# Designing a minibinder against a TusE/DsrC/DsvC family sulfur relay protein

The target was a bacterial sulfur relay protein of the TusE/DsrC/DsvC family.

Target sequence: MPTISVSNTRINVDDEGYLIDFQSWNETVARALAEREGLGELTKDRMDILQFMRDYYKRFNSFPIVQAVCKNLHQSKDCTYEQFPDPLKAWKVAGLPKPTTEVFALLRHNL

Starting binder sequence: SKEAIAKYIREEIAKIKKDIEAVKKSGDSADKKMKKIVDLKNKVLDLLDLEDLEDKELMDQLILVHNKAVRVLIKLAQ

A model of the two together, with the target as the first chain:
């Protein structure tokens, strides 16, 4: 099973870099995932987005609506796009499950 | 007023939920159903973008309606 190691932490990810154990996520795991994705520092604004996306997923059992994330955090309307290269990187780093192909297509086309 | 906007949003939520159920029960093709559900989903997004919407319970209700629409779209895409 593939793993990544950052700061003496080993983390189980799938072949595409999605976190396998949803419950194992914490700030250390998030930084390891961000390094794997080629992102820079997880600033407070970035971490707030990631933590809200996880809370959203726990509450609603769905992938987060970008507009709802930014509005609830009182960040700019485009906060996810300003802080992350694309929404997929944001929830990969948030440790959200890999979408199915059908769900992925719907999310990419804002369905 | 904020009260008027909240009332408007509550009424729109109820209407969108009813319309989603009507589309699900209709005899329309999957493609036609998908187009109608996308339109309803986009109405939810428009409500989320309203500047005067700050009520967390209403935001949560809009999220739930959006999720319902997405689940219908996923089933139709299968």

Every structure and outcome described here was predicted by computation, and none was measured.

## The central helix contacts and the neighbouring loop

The first candidate changed the starting binder from L to N at position 45, M to Y at 59, N to Q at 67 and I to E at 74. Together these were predicted to be very harmful. Binder M59 and I74 had rested against target K71 and V103, and binder N67 had hydrogen-bonded to target S62. The new complex could not be modelled reliably, leaving the cause unclear. The start remained the running best.

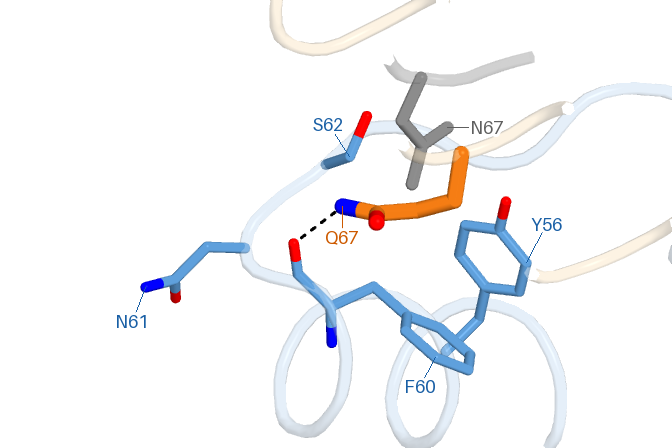
N to Q at position 67 near target Y56, F60 and S62, with the old side chain gray, the new one orange and target residues blue. Throughout, dashed lines are the polar contacts of just the one model drawn; the text goes by what most predictions agree on, which may be fewer bonds.

Next came E to L at position 51, L to D at 53 and H to Y at 66, a set predicted to be helpful. In the binder's loop, D53 formed a salt bridge with target K71 and touched target H74. Backbone hydrogen bonds to that lysine now came from binder L48 and L51 instead of L50, while binder Y66 lay against target I65 as the histidine had. Charge pairing may have contributed, though no replacement was isolated. This became the running best.

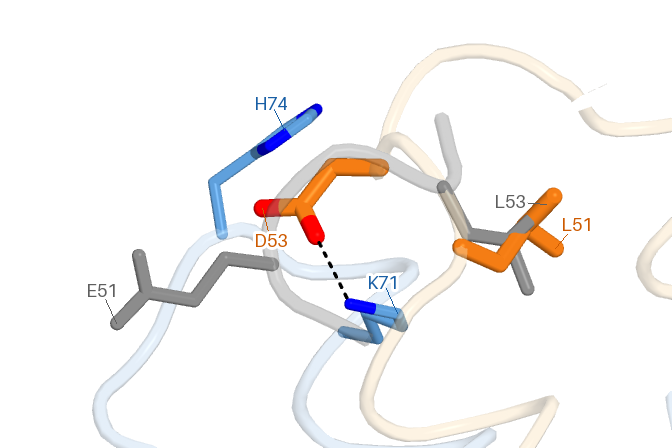
L to D at position 53 and E to L at 51 near target K71 and H74, with the old binder superimposed on the new pose.

E to Q at position 12, D to E at 49, N to H at 67 and L to Y at 73 were jointly predicted to be helpful and were carried forward. Binder H67 traded the asparagine's hydrogen bond to target S62 for one to target Y56, and packed against both. Binder E49 paired with target K77, binder Y73 settled against target L106, and binder Q12 made no lasting contact.

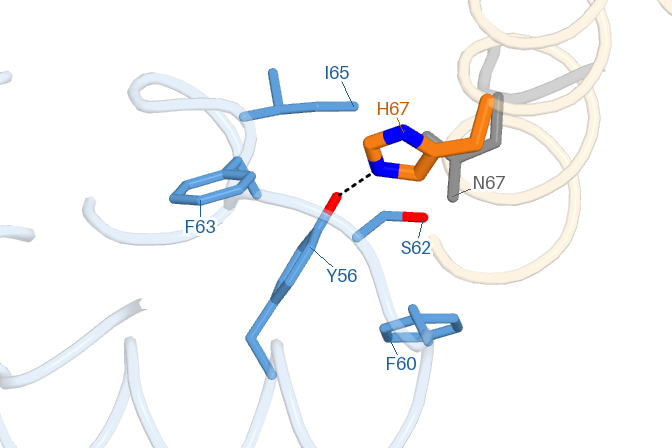
N to H at position 67 among target Y56, F60 and S62.

On its own, H to S at position 67 was predicted to be very harmful. Serine lost the hydrogen bond to target Y56 and the packing against Y56 and S62, and contacts gained elsewhere did not compensate. It was probably too short to span the gap that the histidine ring filled, and H67 stayed.

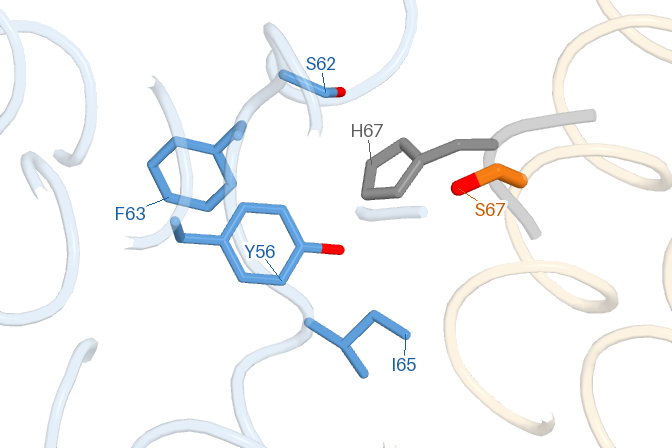
H to S at position 67 near target Y56 and S62.

A candidate combining I to V at position 63, L to M at 64 and Y to H at 66 was predicted to be strongly harmful. Binder V63 still met target Y56, F60 and I65 but no longer reached A68. Binder H66 lacked the tyrosine's hydrogen bond to target N110, while binder M64 preserved contact with target F60. Looser central packing was a plausible cause, and the set was dropped.

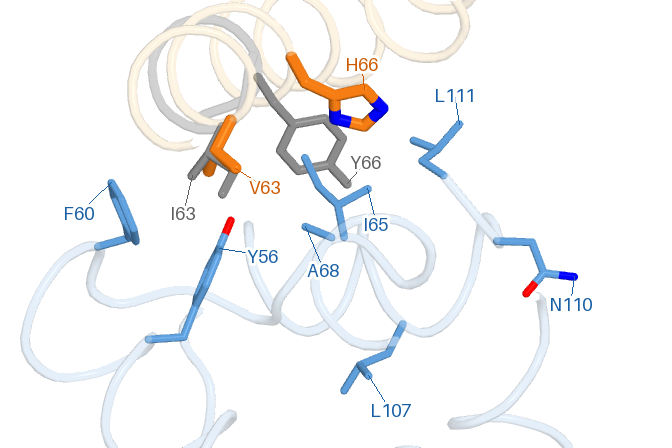
I to V at position 63 and Y to H at 66 near target Y56, F60, I65, A68 and N110.

V to S at position 70 was predicted to be harmless, but brought no gain and was not kept. The valine had leaned on target L106, which serine only grazed. New contacts, including binder I74 with that same leucine, may have made up the difference.

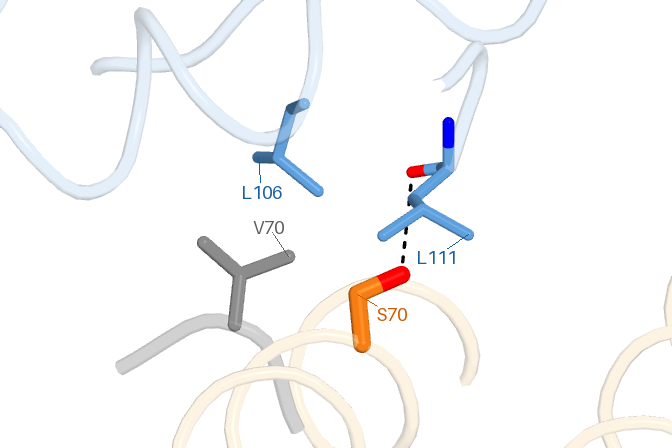
V to S at position 70 beside target L106 and L111.

## Around target N72 and Y56

M to E at position 59 was predicted to be very helpful and entered the running best. On the binder's third helix, the methionine had lain against target K71, whereas glutamate hydrogen-bonded to target N72. Farther along, binder R71 gained a salt bridge with target E102, and binder V70 reached target L111. A carboxylate probably suited this patch of amide and positive charge, and it may also have seated the helix better.

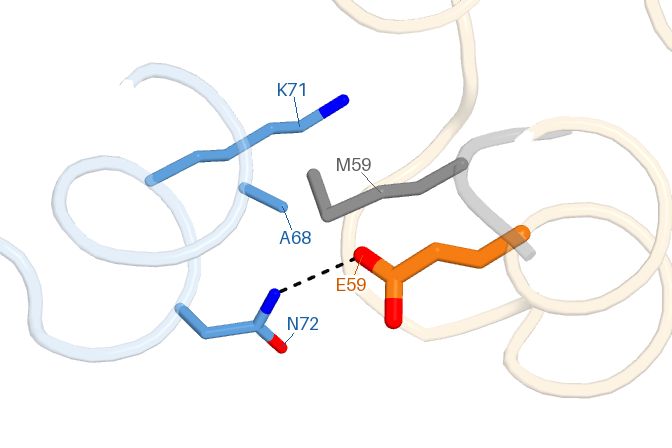
M to E at position 59 near target A68, K71 and N72.

The next candidate carried L to M at position 45, L to F at 48 and H to F at 67, and was predicted to be severely harmful. Binder L48 had nestled against target I65, Q67 and A68, and binder H67 had hydrogen-bonded to target Y56, S62 and E102. Phenylalanine's ring cannot supply those bonds, but with no dependable model of the complex, the cause remained open.

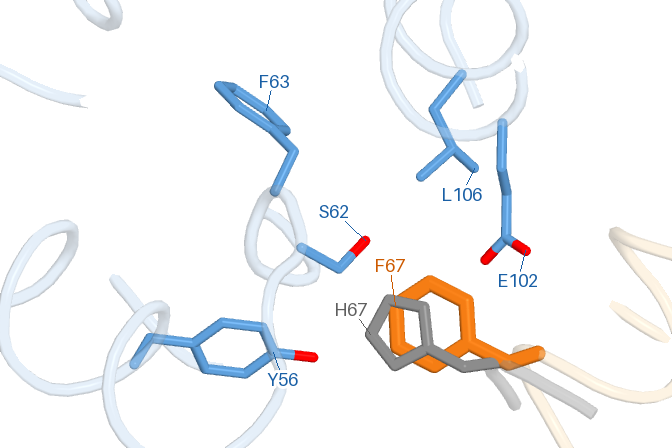
H to F at position 67 near target Y56, S62 and E102.

For E to L at position 59, the predicted effect was very harmful. Leucine touched target A68 and N72 but gave up the hydrogen bond to N72, and binder I63 lost contact with target I65. With both methionine and leucine faring much worse than glutamate, this site appeared to value polar pairing over hydrophobic bulk.

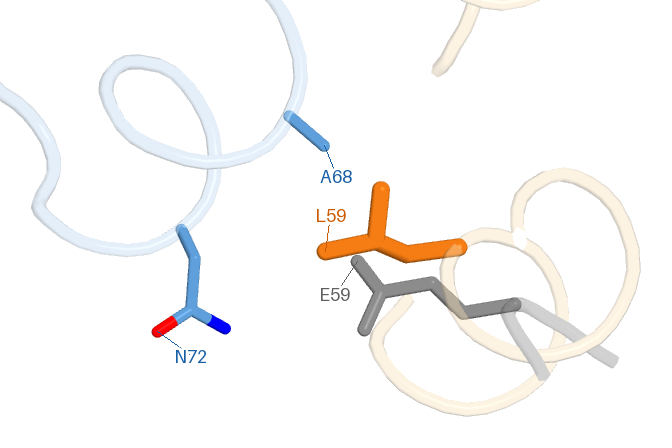
E to L at position 59 beside target A68 and N72.

## The charged flanks

R to E at position 71 was predicted to be harmful. The binder's arginine had lain along target E102 and formed a salt bridge with it, whereas glutamate held no stable contact. The reversal probably turned attraction into repulsion.

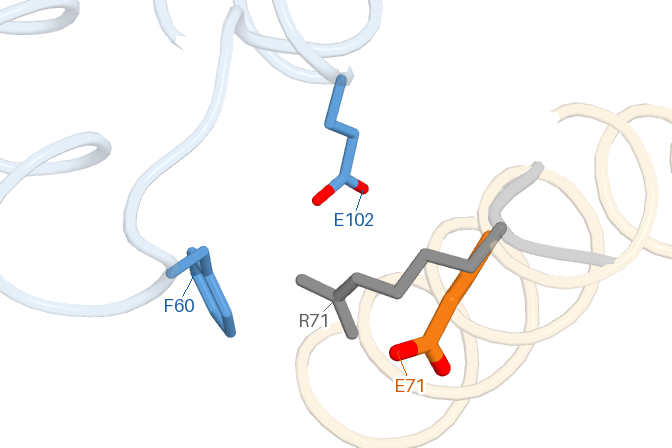
R to E at position 71 with target F60 and E102.

Changing D to Y at position 60 was predicted to be harmless, and the running best kept its aspartate. Tyrosine gave up the salt bridge to target R59 but lay against both R59 and F60. Its broad ring may have repaid the lost charge pairing.

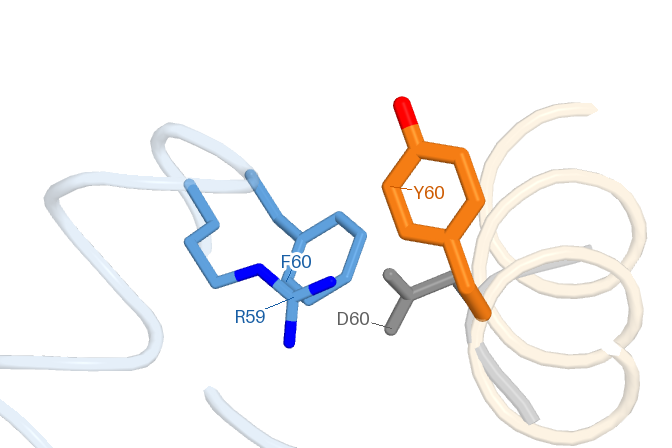
D to Y at position 60 beside target R59 and F60.

E to R at position 49, D to Y at 53, I to V at 63 and H to I at 67 made a candidate predicted to be highly harmful. The loop's salt bridge to target K71 disappeared, and binder V63 fell short of target I65. Binder I67 touched target F60 but made none of the histidine's hydrogen bonds. Any of these losses could have contributed.

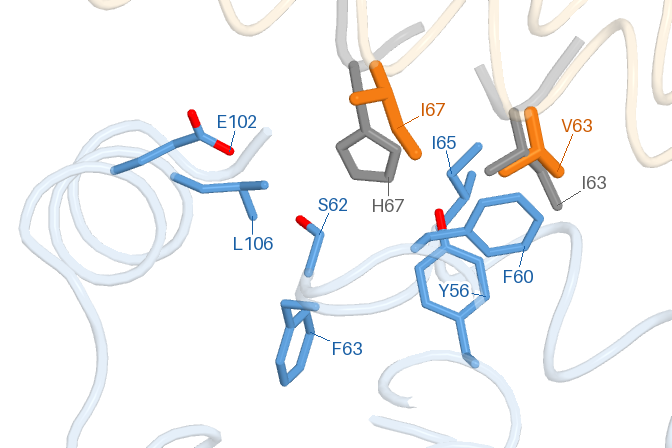
H to I at position 67 and I to V at 63 near target Y56, F60, S62 and I65.

Another candidate joined K to W at position 41, E to Q at 49, D to E at 60 and Y to V at 66. It was predicted to be harmful. Binder W41 added contact with target H109, binder E60 still paired with target R59, and binder V66 still met target I65. However, binder L48 and V70 lost their packing on target I65 and L111, respectively, so the cost may have been indirect.

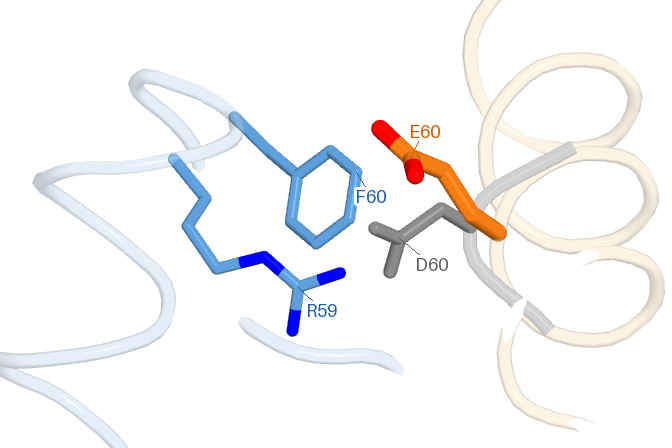
D to E at position 60 beside target R59 and F60.

## The ends of the third helix and the surrounding contacts

I to W at position 74 was predicted to be harmful. Tryptophan retained the contacts with target E102 and A105 and added T101, but binder R71 lost its salt bridge to target E102. The added surface apparently did not make up for disturbing that pair.

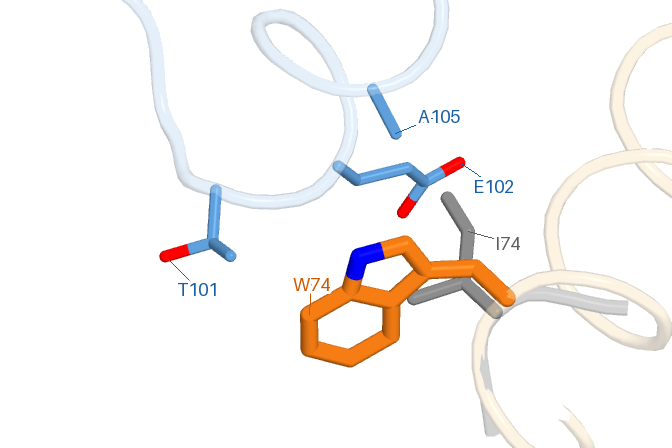
I to W at position 74 near target T101, E102 and A105.

Together, A to E at position 22, K to A at 41, K to P at 56 and D to E at 60 were predicted to be very harmful. Binder A41 no longer reached target L111, and binder P56 lost the lysine's hydrogen bond to target N72. Binder E60 kept its salt bridge, but binder R71 parted from target E102. Position 22 stayed off the interface. Proline might also have altered the start of the third helix.

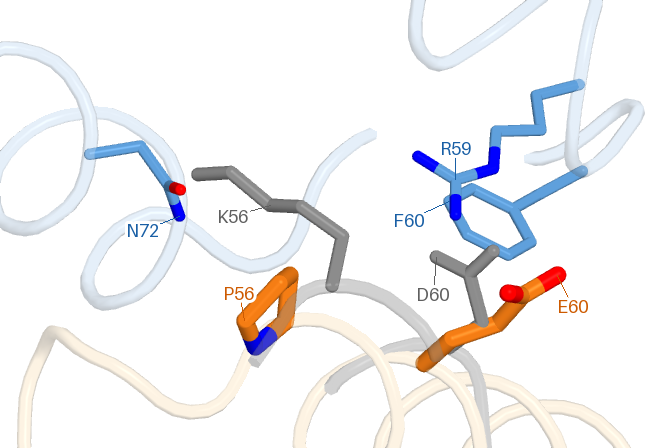
D to E at position 60 and K to P at 56 near target R59, F60 and N72.

L to A at position 48, D to T at 53, E to Q at 59 and R to P at 71 followed, with a strongly harmful predicted effect. Alanine gave up the leucine's packing on target I65, Q67 and A68, and the salt bridges to target K71 and E102 vanished. Binder Q59 still hydrogen-bonded to target N72. Proline, which lacks a backbone NH, may also have strained the helix.

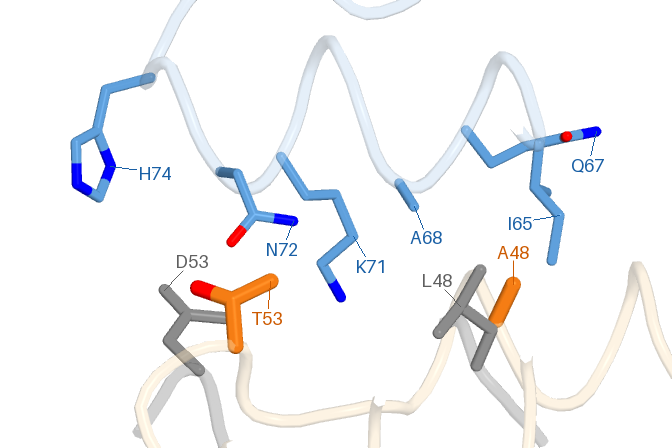
L to A at position 48 and D to T at 53 near target I65, Q67, K71 and N72.

The combination of E to R at position 49, L to I at 51, D to S at 53 and I to Q at 74 was predicted to be harmful. Binder I51 kept the backbone hydrogen bond to target K71, and binder Q74 added a bond to the backbone of target E102. Binder S53, however, lost the salt bridge to target K71. Removing acids and adding arginine near that lysine plausibly worsened the charge match.

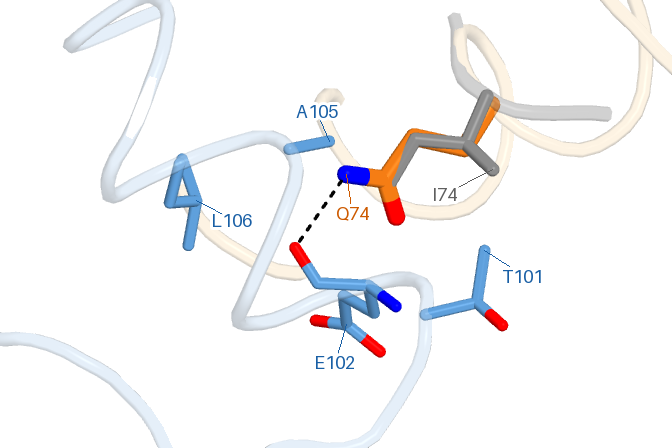
I to Q at position 74 near target E102 and A105.

A candidate with K to F at position 41, D to N at 53, I to T at 63 and R to E at 71 was predicted to be very harmful. No trustworthy arrangement emerged, so its contacts could not be read. It removed the charged partners of target K71 and E102 and made position 63, previously against target Y56, F60 and I65, more polar.

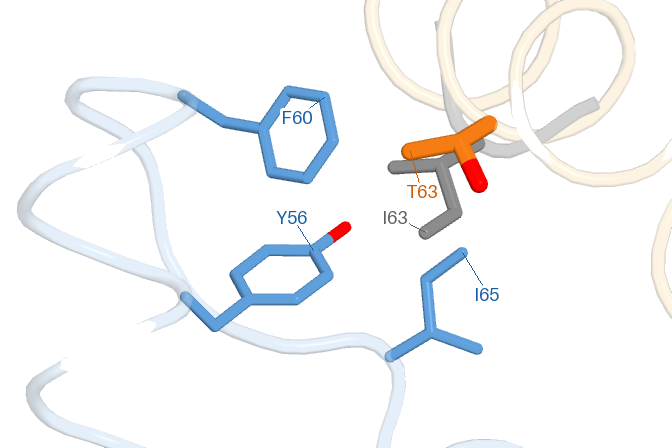
I to T at position 63 near target Y56, F60 and I65.

I to S at position 74 was predicted to be harmful. Serine lost the isoleucine's contacts with target E102 and A105, and the salt bridge from binder R71 broke, as it had with tryptophan. This suggested that a medium-sized side chain here helped support the neighbouring charge pair.

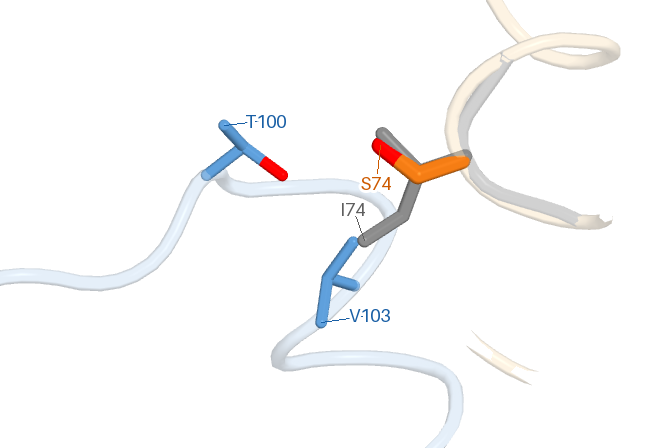
I to S at position 74 near target T100 and V103, with the old binder superimposed on the new pose.

## The whole interface

The best design overall was the candidate that introduced E59, predicted to be a large improvement on the start. It also carried Q12, E49, L51, D53, Y66, H67 and Y73.

Final binder sequence: SKEAIAKYIREQIAKIKKDIEAVKKSGDSADKKMKKIVDLKNKVLDLLELLDDEDKELEDQLILVYHKAVRVYIKLAQ

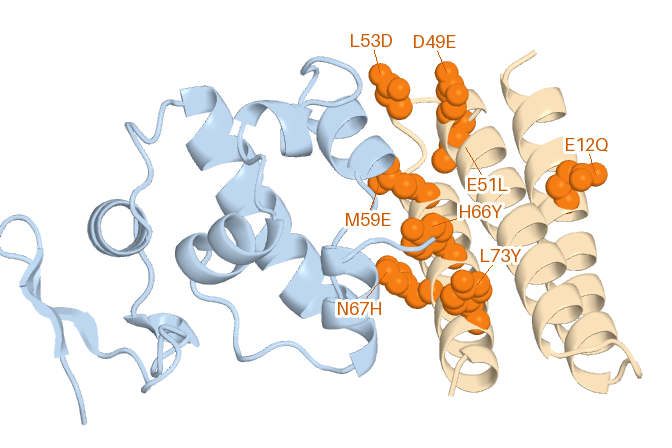
The final complex, with the target pale blue, the binder pale orange and side chains that differ from the start as orange spheres.

The predictions favored a helix combining hydrophobic packing with well-placed polar groups. Single replacements gave the clearest support to binder E59 facing target N72, binder H67 packing and hydrogen-bonding at target Y56 and S62, binder R71 paired with target E102, and the medium-sized, hydrophobic binder I74 beside target A105.

Grouped replacements suggested, less firmly, keeping binder L48 against target I65, Q67 and A68, binder I63 against target Y56 and F60, and binder Y66 over target I65. They also pointed to a loop offering target K71 both an acid at position 53 and backbone hydrogen bonding. Binder position 60 tolerated aspartate or tyrosine, and position 70 valine or serine.

The predictions weighed against methionine or leucine at binder position 59, giving up the polar ring at 67, a negative charge at 71, and either a very small or a very bulky side chain at 74.